The starting design is a 93-residue minibinder that sits against a helix-turn-helix transcriptional regulator from Betaproteobacteria, using its third and fourth helices and nearby loops. All structures and binding outcomes here are computed predictions, and none has been measured in an experiment.

Target sequence: MKDLPPEAMEQVAAYFQALAEPTRLRILNLLRGGEHNVGFLAQQCGYTAANVSKHLSLLTKQGLVARESRGNCVYYRIDDPAVYALCDLVCGSIASRFEREAQHRALFSSNAS

Starting binder: SIFDRLARRYLGRSQRRRVLEAFRAGPEGSEEYGFELFMQVLNDALDEAAAAVAAGEAEDVVPVTIDDISDEELDELQEEFRRTMRERARAQQ

Predicted complex (target, then binder):
Amino acid sequence: MKDLPPEAMEQVAAYFQALAEPTRLRILNLLRGGEHNVGFLAQQCGYTAANVSKHLSLLTKQGLVARESRGNCVYYRIDDPAVYALCDLVCGSIASRFEREAQHRALFSSNAS
Amino acid sequence: SIFDRLARRYLGRSQRRRVLEAFRAGPEGSEEYGFELFMQVLNDALDEAAAAVAAGEAEDVVPVTIDDISDEELDELQEEFRRTMRERARAQQ
């Protein structure tokens, strides 16, 4: 992100804002397994179809997912492969932090007894 | 109605006309498919109206995105859409 002009920085921020919602992350995770319609995603997430449709609109706007109409159904799929790499990096970073904290707590717990 | 309340608050004249057309037209097919297409039109119209406010071309419109519409309001809107589609289908029999 070094040396980005302001308008490009705003686009990057909007991309991350689209990811900064647990419901949207859950939808993206389901779509890693394949394309799905709104009804399936709503059922799996435990949300209404209207709510899932709102979140899919926000993801589509940022190019994270794409939609395709087939007959009387709309299907969504991952459209930005960067999502896969980003998820792996972030989840790996979070897991490493938790492992480090658990090791740190174990050291102080044995010393404090 | 919830549609009229949202349209009056968040959309300018041209956006309201486009969104109303999508709300009433509904494609042949499932109510879910029709609502999904309507949501796409609504989302684009909200962004357009907000951009017009930012450019100083505003009417009395509160600039929002689809994320600012509450889940309860969206649920009410979907139910109104379903009723409108069903009433239209019965009137055409």
């Amino acid at each position: 992100m070094k040396d980005l002009p302001p308008e490009a920085m705003e686009q990057v921020a909007a991309y991350f804002q689209a990811l900064a919602e647990p419901t949207r992350l859950r939808i993206l995770n389901l779509l890693r397994g394949g394309e799905h319609n709104v009804g399936f995603l709503a059922q799996q997430c435990g949300y209404t179809a209207a709510n899932v449709s709102k979140h899919l609109s926000l993801l589509t706007k940022q190019g994270l997912v794409a939609r395709e109409s087939r007959g009387n159904c709309v299907y969504y799929r991952i459209d930005d492969p960067a999502v896969y790499a980003l998820c792996d990096l972030v989840c790996g970073s979070i897991a490493s932090r938790f492992e480090r904290e658990a090791q740190h707590r174990a050291l102080f717990s044995s010393n404090a007894s | 109605s919830i549609f009229d309340r949202l349209a009056r608050r968040y959309l300018g004249r041209s956006q309201r006309r486009r969104v109303l057309e999508a709300f009433r037209a509904g494609p042949e097919g499932s109510e879910e498919y029709g609502f999904e297409l309507f949501m796409q039109v609504l989302n684009d119209a909200l962004d357009e109206a907000a951009a017009a406010v930012a450019a100083g071309e505003a009417e009395d419109v509160v600039p929002v995105t689809i994320d600012d519409i509450s889940d309860e309001e969206l649920d009410e809107l979907q139910e109104e859409f379903r009723r409108t589609m069903r009433e239209r289908a019965r009137a055409q029999q």

On the binder's third helix, Y33 lies against target S69, N72, C73 and V74, while E36 hydrogen-bonds to target S53 and Y76. Binder F35 and M39 together cover target A50, S53 and K54, and D47 forms a salt bridge with target K61. In the following loop, binder I66 and D67 both touch target L58. The fourth helix brings D71, L74, D75 and Q78 to the target's T48, A50, N51 and K54.

Every mutation is in the binder. Each variant is made from, and compared with, the best design so far, called the reference.

In what direction, if any, would L74→W move predicted binding to the target?

Result: Sharply downward. L74, on the binder's fourth helix, rests against target K54, whose long side chain offers a nonpolar surface below its charged tip. With tryptophan, the binder can no longer be placed with confidence. The double ring is probably too bulky for the space leucine fills.

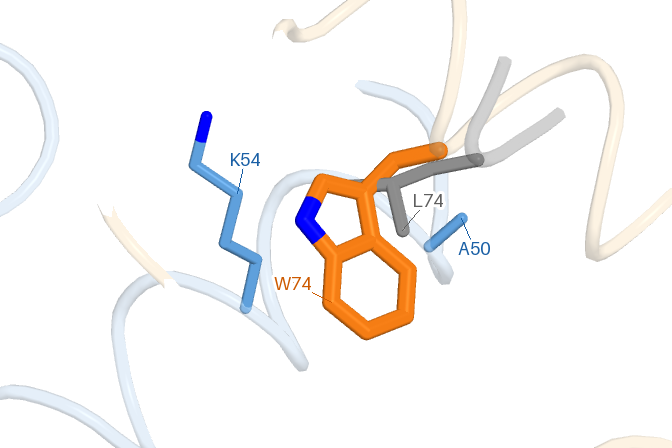
L74→W beside target A50 and K54, with the old side chain in gray, the new one in orange and target residues in blue. In every panel, a dashed line is a polar contact in that particular model; only those that persist from model to model count as bonds in the text.

Is I66→Y expected to improve, impair or maintain binding?

Result: It likely impairs binding. From the binder's loop, I66 nestles against target K54 and L58. The tyrosine variant has no reliably modelled position on the target, which suggests that a long ring with a polar tip is a poor substitute for a compact aliphatic group here.

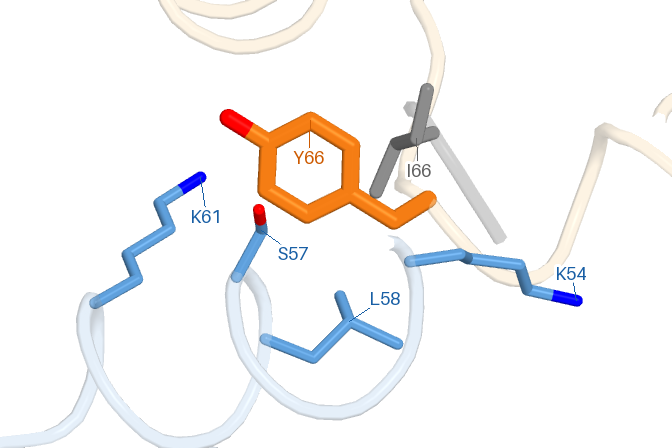
I66→Y with target K54, S57, L58 and K61.

In the computational model, does L37→V tighten or loosen the complex?

Result: Neither; it fares about the same, and the starting design remains the reference. L37, on the binder's third helix, only grazes target R67, and valine makes no lasting contact. Binder Y33 also slips off target S69. Neither lost contact seems to contribute much.

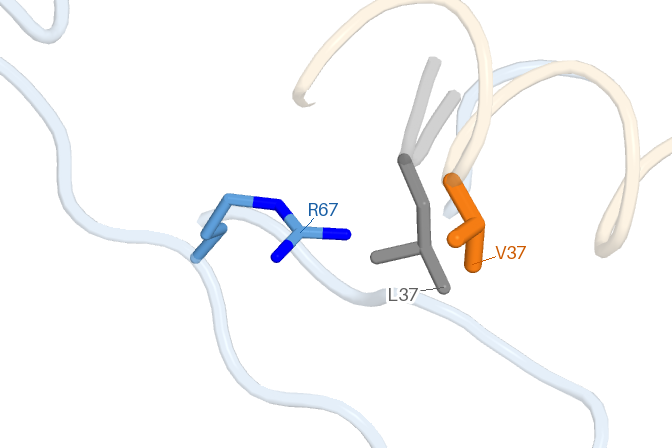
L37→V with target R67.

Is the L37→D variant predicted to bind more tightly than the reference?

Result: Yes, more tightly. Aspartate turns the glancing contact with target R67 into a salt bridge. Along the same helix, F35 gains contact with target S53, Q40 meets target S57, and N43 hydrogen-bonds to that serine's backbone, although Y33 leaves target S69, N72 and V74. Since valine made no difference, the negative charge is the likely source of the gain. D37 is carried forward in the new reference.

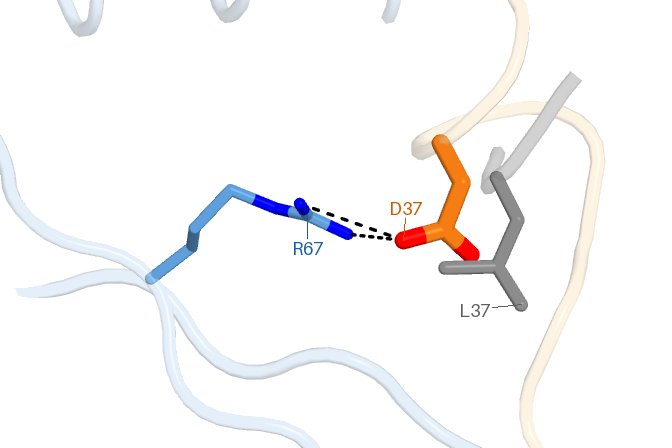
L37→D with target R67.

Which way, if at all, would N43→L shift modelled binding?

Result: It stays about level, so N43 is retained. Leucine gives up the hydrogen bond from the third helix to the backbone of target S57 and instead lies against target S57, L58 and K61. Binder Q40 takes up a bond to that backbone, binder E36 gains bonds to target R67 and Y76, and binder M39 loses touch with target S53. The gains and losses appear to cancel.

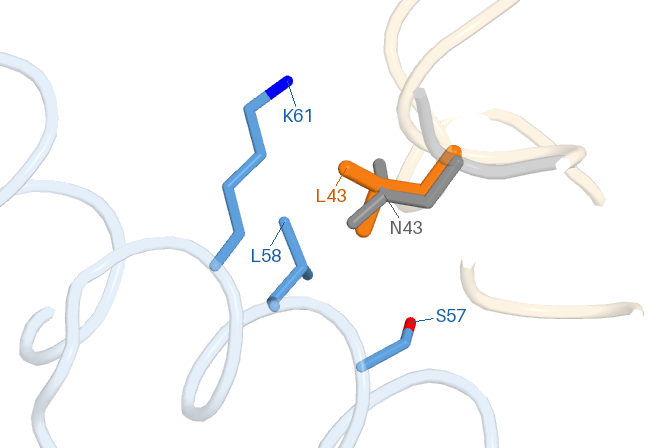
N43→L with target S57, L58 and K61.

Would you estimate that N43→S improves, impairs or maintains predicted binding?

Result: It likely impairs binding, and severely. Where asparagine reached the backbone of target S57, serine leaves the whole complex uncertain. Leucine was tolerated without any polar group, so the position may chiefly need a side chain long enough to reach the target.

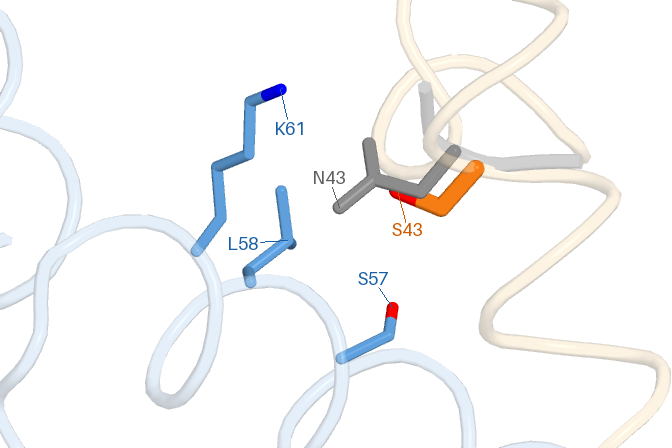
N43→S with target S57, L58 and K61.

Does F81→Y tighten or loosen the modelled complex?

Result: It tightens the complex, and Y81 joins D37 in the reference. Neither ring at this fourth-helix position makes steady contact with the target. The new contacts arise elsewhere: binder S30 meets target N72, and binder Y33 settles against target R67 and S69. The added hydroxyl might adjust how the binder's helices sit, but the contacts do not reveal a mechanism.

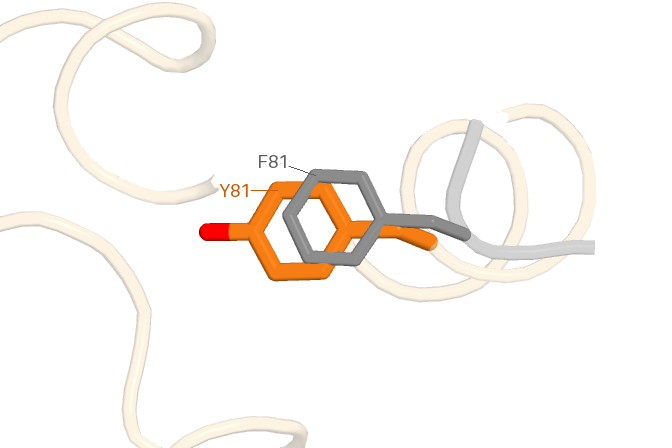
F81→Y, with no target residue near enough to be drawn.

Does the D67→Y variant bind more tightly than the reference in the model?

Result: No, far less tightly. In the current reference, the binder's loop residue D67 forms salt bridges with target R24 and K54 and touches target L58. Tyrosine keeps the leucine contact and both lies against and hydrogen-bonds to the arginine, while binder N43 gains a bond to target S57. Both salt bridges are gone, however, and neutral contacts apparently cannot replace them in this positively charged patch.

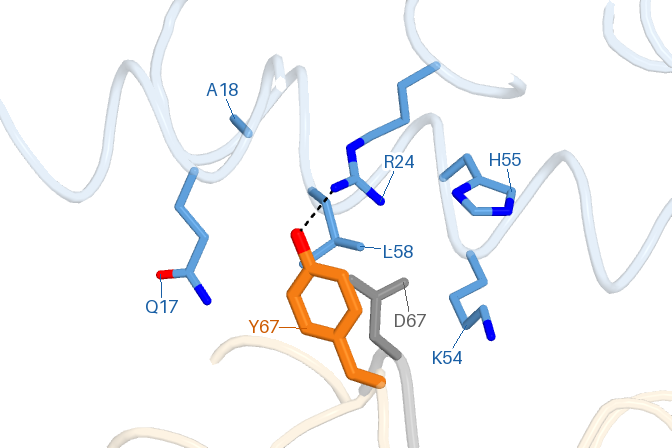
D67→Y with target Q17, A18, R24, K54, H55 and L58.

In what direction, if any, would I66→R move computed binding?

Result: Steeply downward. Isoleucine's fit against target K54 and L58 gives way to a complex with no dependable arrangement. Arginine would bring a positive charge close to the lysine, which may explain the size of the loss. Taken with the tyrosine result, this points to a need for a compact nonpolar side chain.

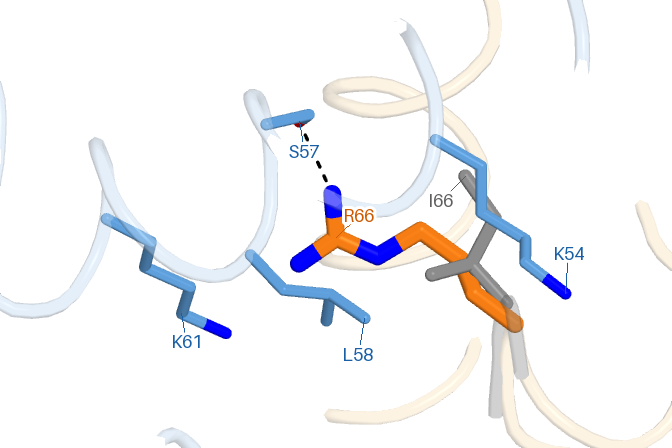
I66→R with target K54, S57, L58 and K61.

Should L74→Q be expected to improve, impair or maintain binding?

Result: It likely impairs binding greatly. Binder L74 now touches target A50 as well as K54, and with glutamine the model cannot settle on a placement. Glutamine is near leucine in size but polar, whereas tryptophan was largely nonpolar but much bigger. Both size and hydrophobicity therefore seem to matter.

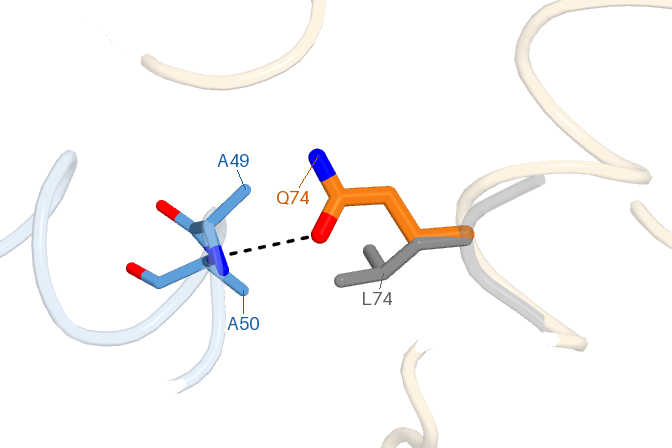
L74→Q with target A49 and A50, the old binder superimposed on the new pose.

In the computed structure, does E36→Y tighten or loosen the complex?

Result: It loosens the complex considerably. Tyrosine keeps this third-helix position in contact with target V38, S53 and V74 but loses glutamate's hydrogen bonds to target S53 and Y76. Binder Y33 also leaves target R67, while binder N43 gains a bond to target S57. The carboxylate's ability to accept bonds from both target hydroxyls is probably what counts.

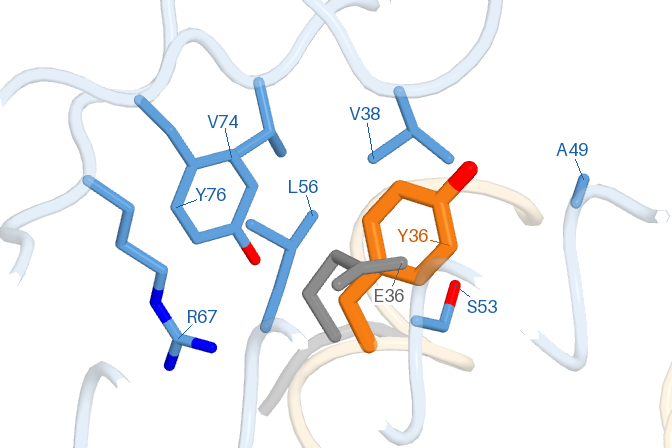
E36→Y among target residues including V38, S53, R67, V74 and Y76.

Is the M39→D variant predicted to hold the target more tightly than the reference does?

Result: No, much less tightly. M39 extends from the binder's third helix across target S53 and K54, and the aspartate variant yields no trustworthy docked structure. A nearby lysine does not guarantee a useful salt bridge. Aspartate probably removes nonpolar contact and puts a charge where it is costly to bury.

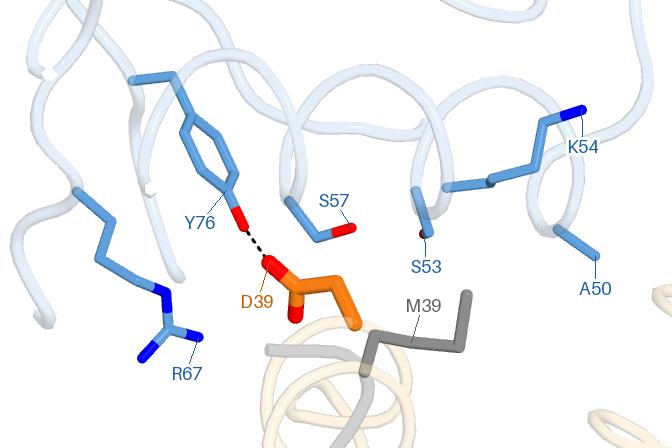
M39→D among target residues including A50, S53, K54 and S57.

Which way, if at all, would F35→E move predicted binding?

Result: Downward, by a wide margin. The ring of F35, on the binder's third helix, leans on target S53. With glutamate, the binder's position becomes uncertain. That contact alone hardly explains so large a loss, and the ring may also help support the binder's own fold.

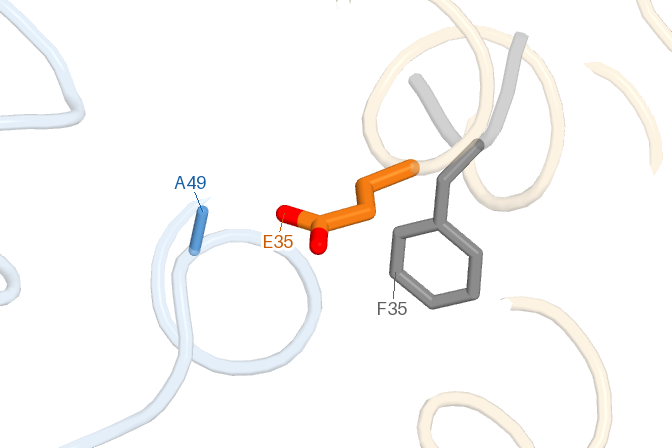
F35→E with target A49, the old binder superimposed on the new pose.

Would you expect Y33→E to improve, impair or maintain modelled binding?

Result: It likely improves binding. Y33, early in the binder's third helix, lies against target R67, S69 and V74. Glutamate keeps the valine contact and hydrogen-bonds to the serine, while binder E36 picks up contact with the arginine. A flexible hydrogen-bond acceptor seems to suit these target strands better than a ring, perhaps helped by the positive charge nearby. The reference now carries E33, D37 and Y81.

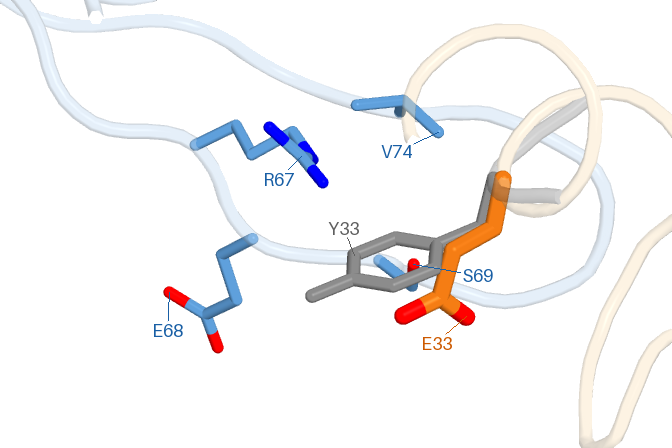
Y33→E with target R67, E68, S69 and V74.

In the model, does D44→E tighten or loosen the complex?

Result: Neither; the outcome is essentially unchanged, and D44 stays. Its salt bridge from the third helix to target K61 dwindles to a faint contact with the longer glutamate. That bridge may be dispensable because binder D47 also pairs with the same lysine.

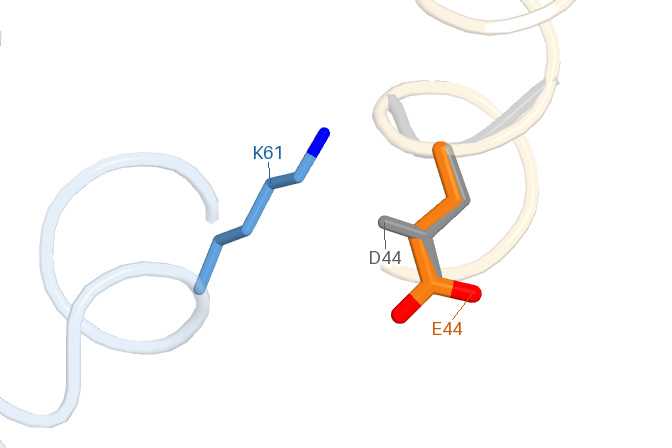
D44→E with target K61.

Is the D37→Q variant computed to bind more tightly than the reference?

Result: No, far less tightly. Glutamine still hydrogen-bonds to target R67, but the salt bridge is lost, as is binder E36's contact with that arginine. Aspartate has outperformed leucine, valine and glutamine here, which argues that the position benefits from negative charge and that polarity alone is insufficient.

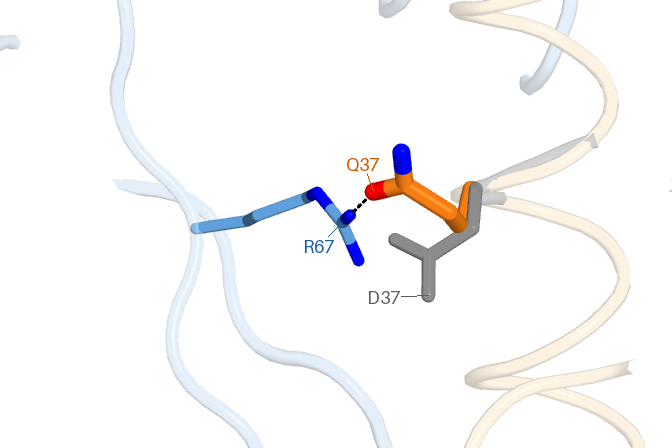
D37→Q with target R67.

In what direction, if any, would E33→F move modelled binding?

Result: Strongly downward. Glutamate's hydrogen bond to target S69 and its contact with target V74 disappear, and phenylalanine finds no steady partner. The losses spread: binder S30 leaves target N72, binder E36 leaves target R67, and binder D67 loses its salt bridge to target K54. Unlike glutamate and tyrosine, phenylalanine has no polar group, which may help seat this end of the helix.

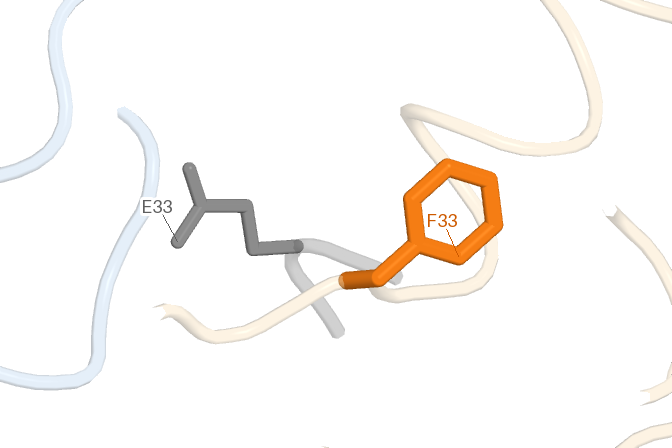
E33→F, with the old binder superimposed on the new pose and no target residue near enough to be drawn.

Is D71→Q predicted to improve, impair or maintain binding?

Result: It likely maintains binding, and the reference keeps D71. This fourth-helix aspartate hydrogen-bonds to target N51, and glutamine preserves the bond while also resting against that residue. The starting design's salt bridge from D71 to target K54 is already absent in the reference, which may be why removing the charge costs so little.

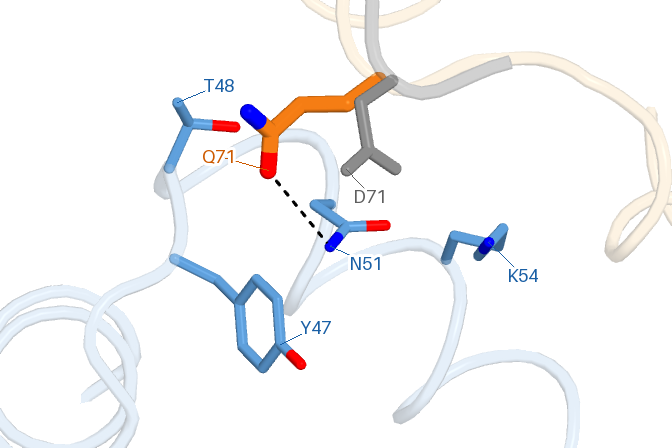
D71→Q with target Y47, T48, N51 and K54.

Does D75→Q tighten or loosen the computed complex?

Result: Neither; it comes out about even, so D75 remains. Glutamine still touches target T48 from the fourth helix but loses aspartate's hydrogen bond to it. Binder D71 gains a bond to that threonine and added contact with target N51, plausibly making up the difference.

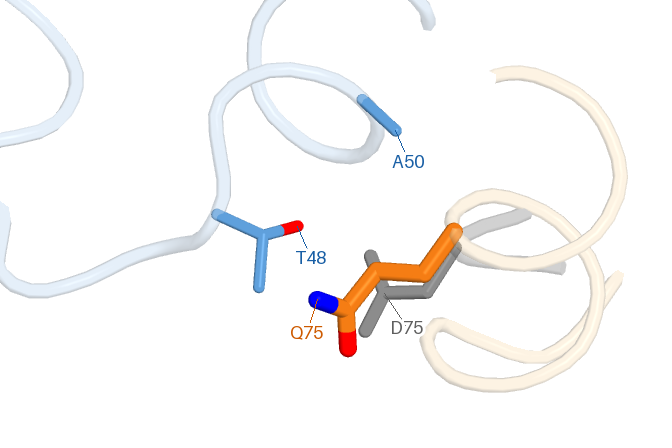
D75→Q with target T48 and A50.

The best design overall is Y33→E/L37→D/F81→Y. It is predicted to bind far better than the starting design, and its interface is modelled with confidence.

Its sequence: SIFDRLARRYLGRSQRRRVLEAFRAGPEGSEEEGFEDFMQVLNDALDEAAAAVAAGEAEDVVPVTIDDISDEELDELQEEYRRTMRERARAQQ

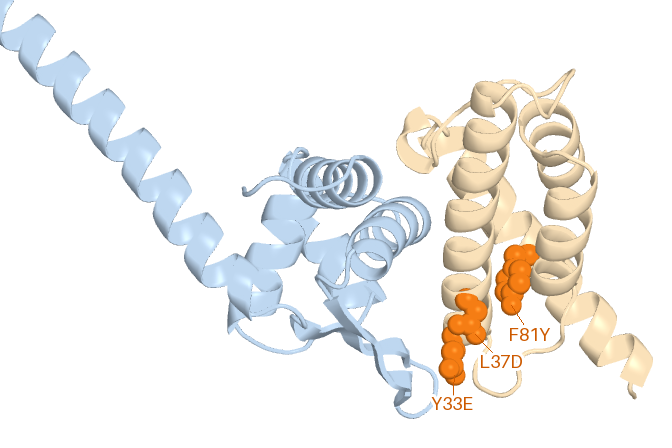
The whole final complex, with the target in pale blue, the binder in pale orange and the side chains of Y33→E/L37→D/F81→Y as orange spheres.

Against this target, the predictions favor a nonpolar center flanked by well-placed acidic side chains. At the center, binder M39, I66 and L74 gather around target K54, with binder F35 alongside on target S53. The model prefers medium-sized aliphatic residues at binder positions 66 and 74, and the original hydrophobic residues over acids at 35 and 39.

Around that center, the predictions favor binder D37 paired with target R67, binder D67 paired with target R24 and K54, binder E36 bonded to target S53 and Y76, and binder E33 bonded to target S69. Binder position 43 appears to need the reach of asparagine or leucine, and tyrosine is preferred to phenylalanine at 81 despite having no steady target contact. Binder positions 44, 71 and 75 each tolerate the related polar residue tried there.

The changes to avoid in the binder, according to the predictions, are neutralizing D37, replacing the acids at 33, 36 or 67 with aromatic rings, shortening position 43 to serine, and introducing charge, polarity or extra bulk into the nonpolar center.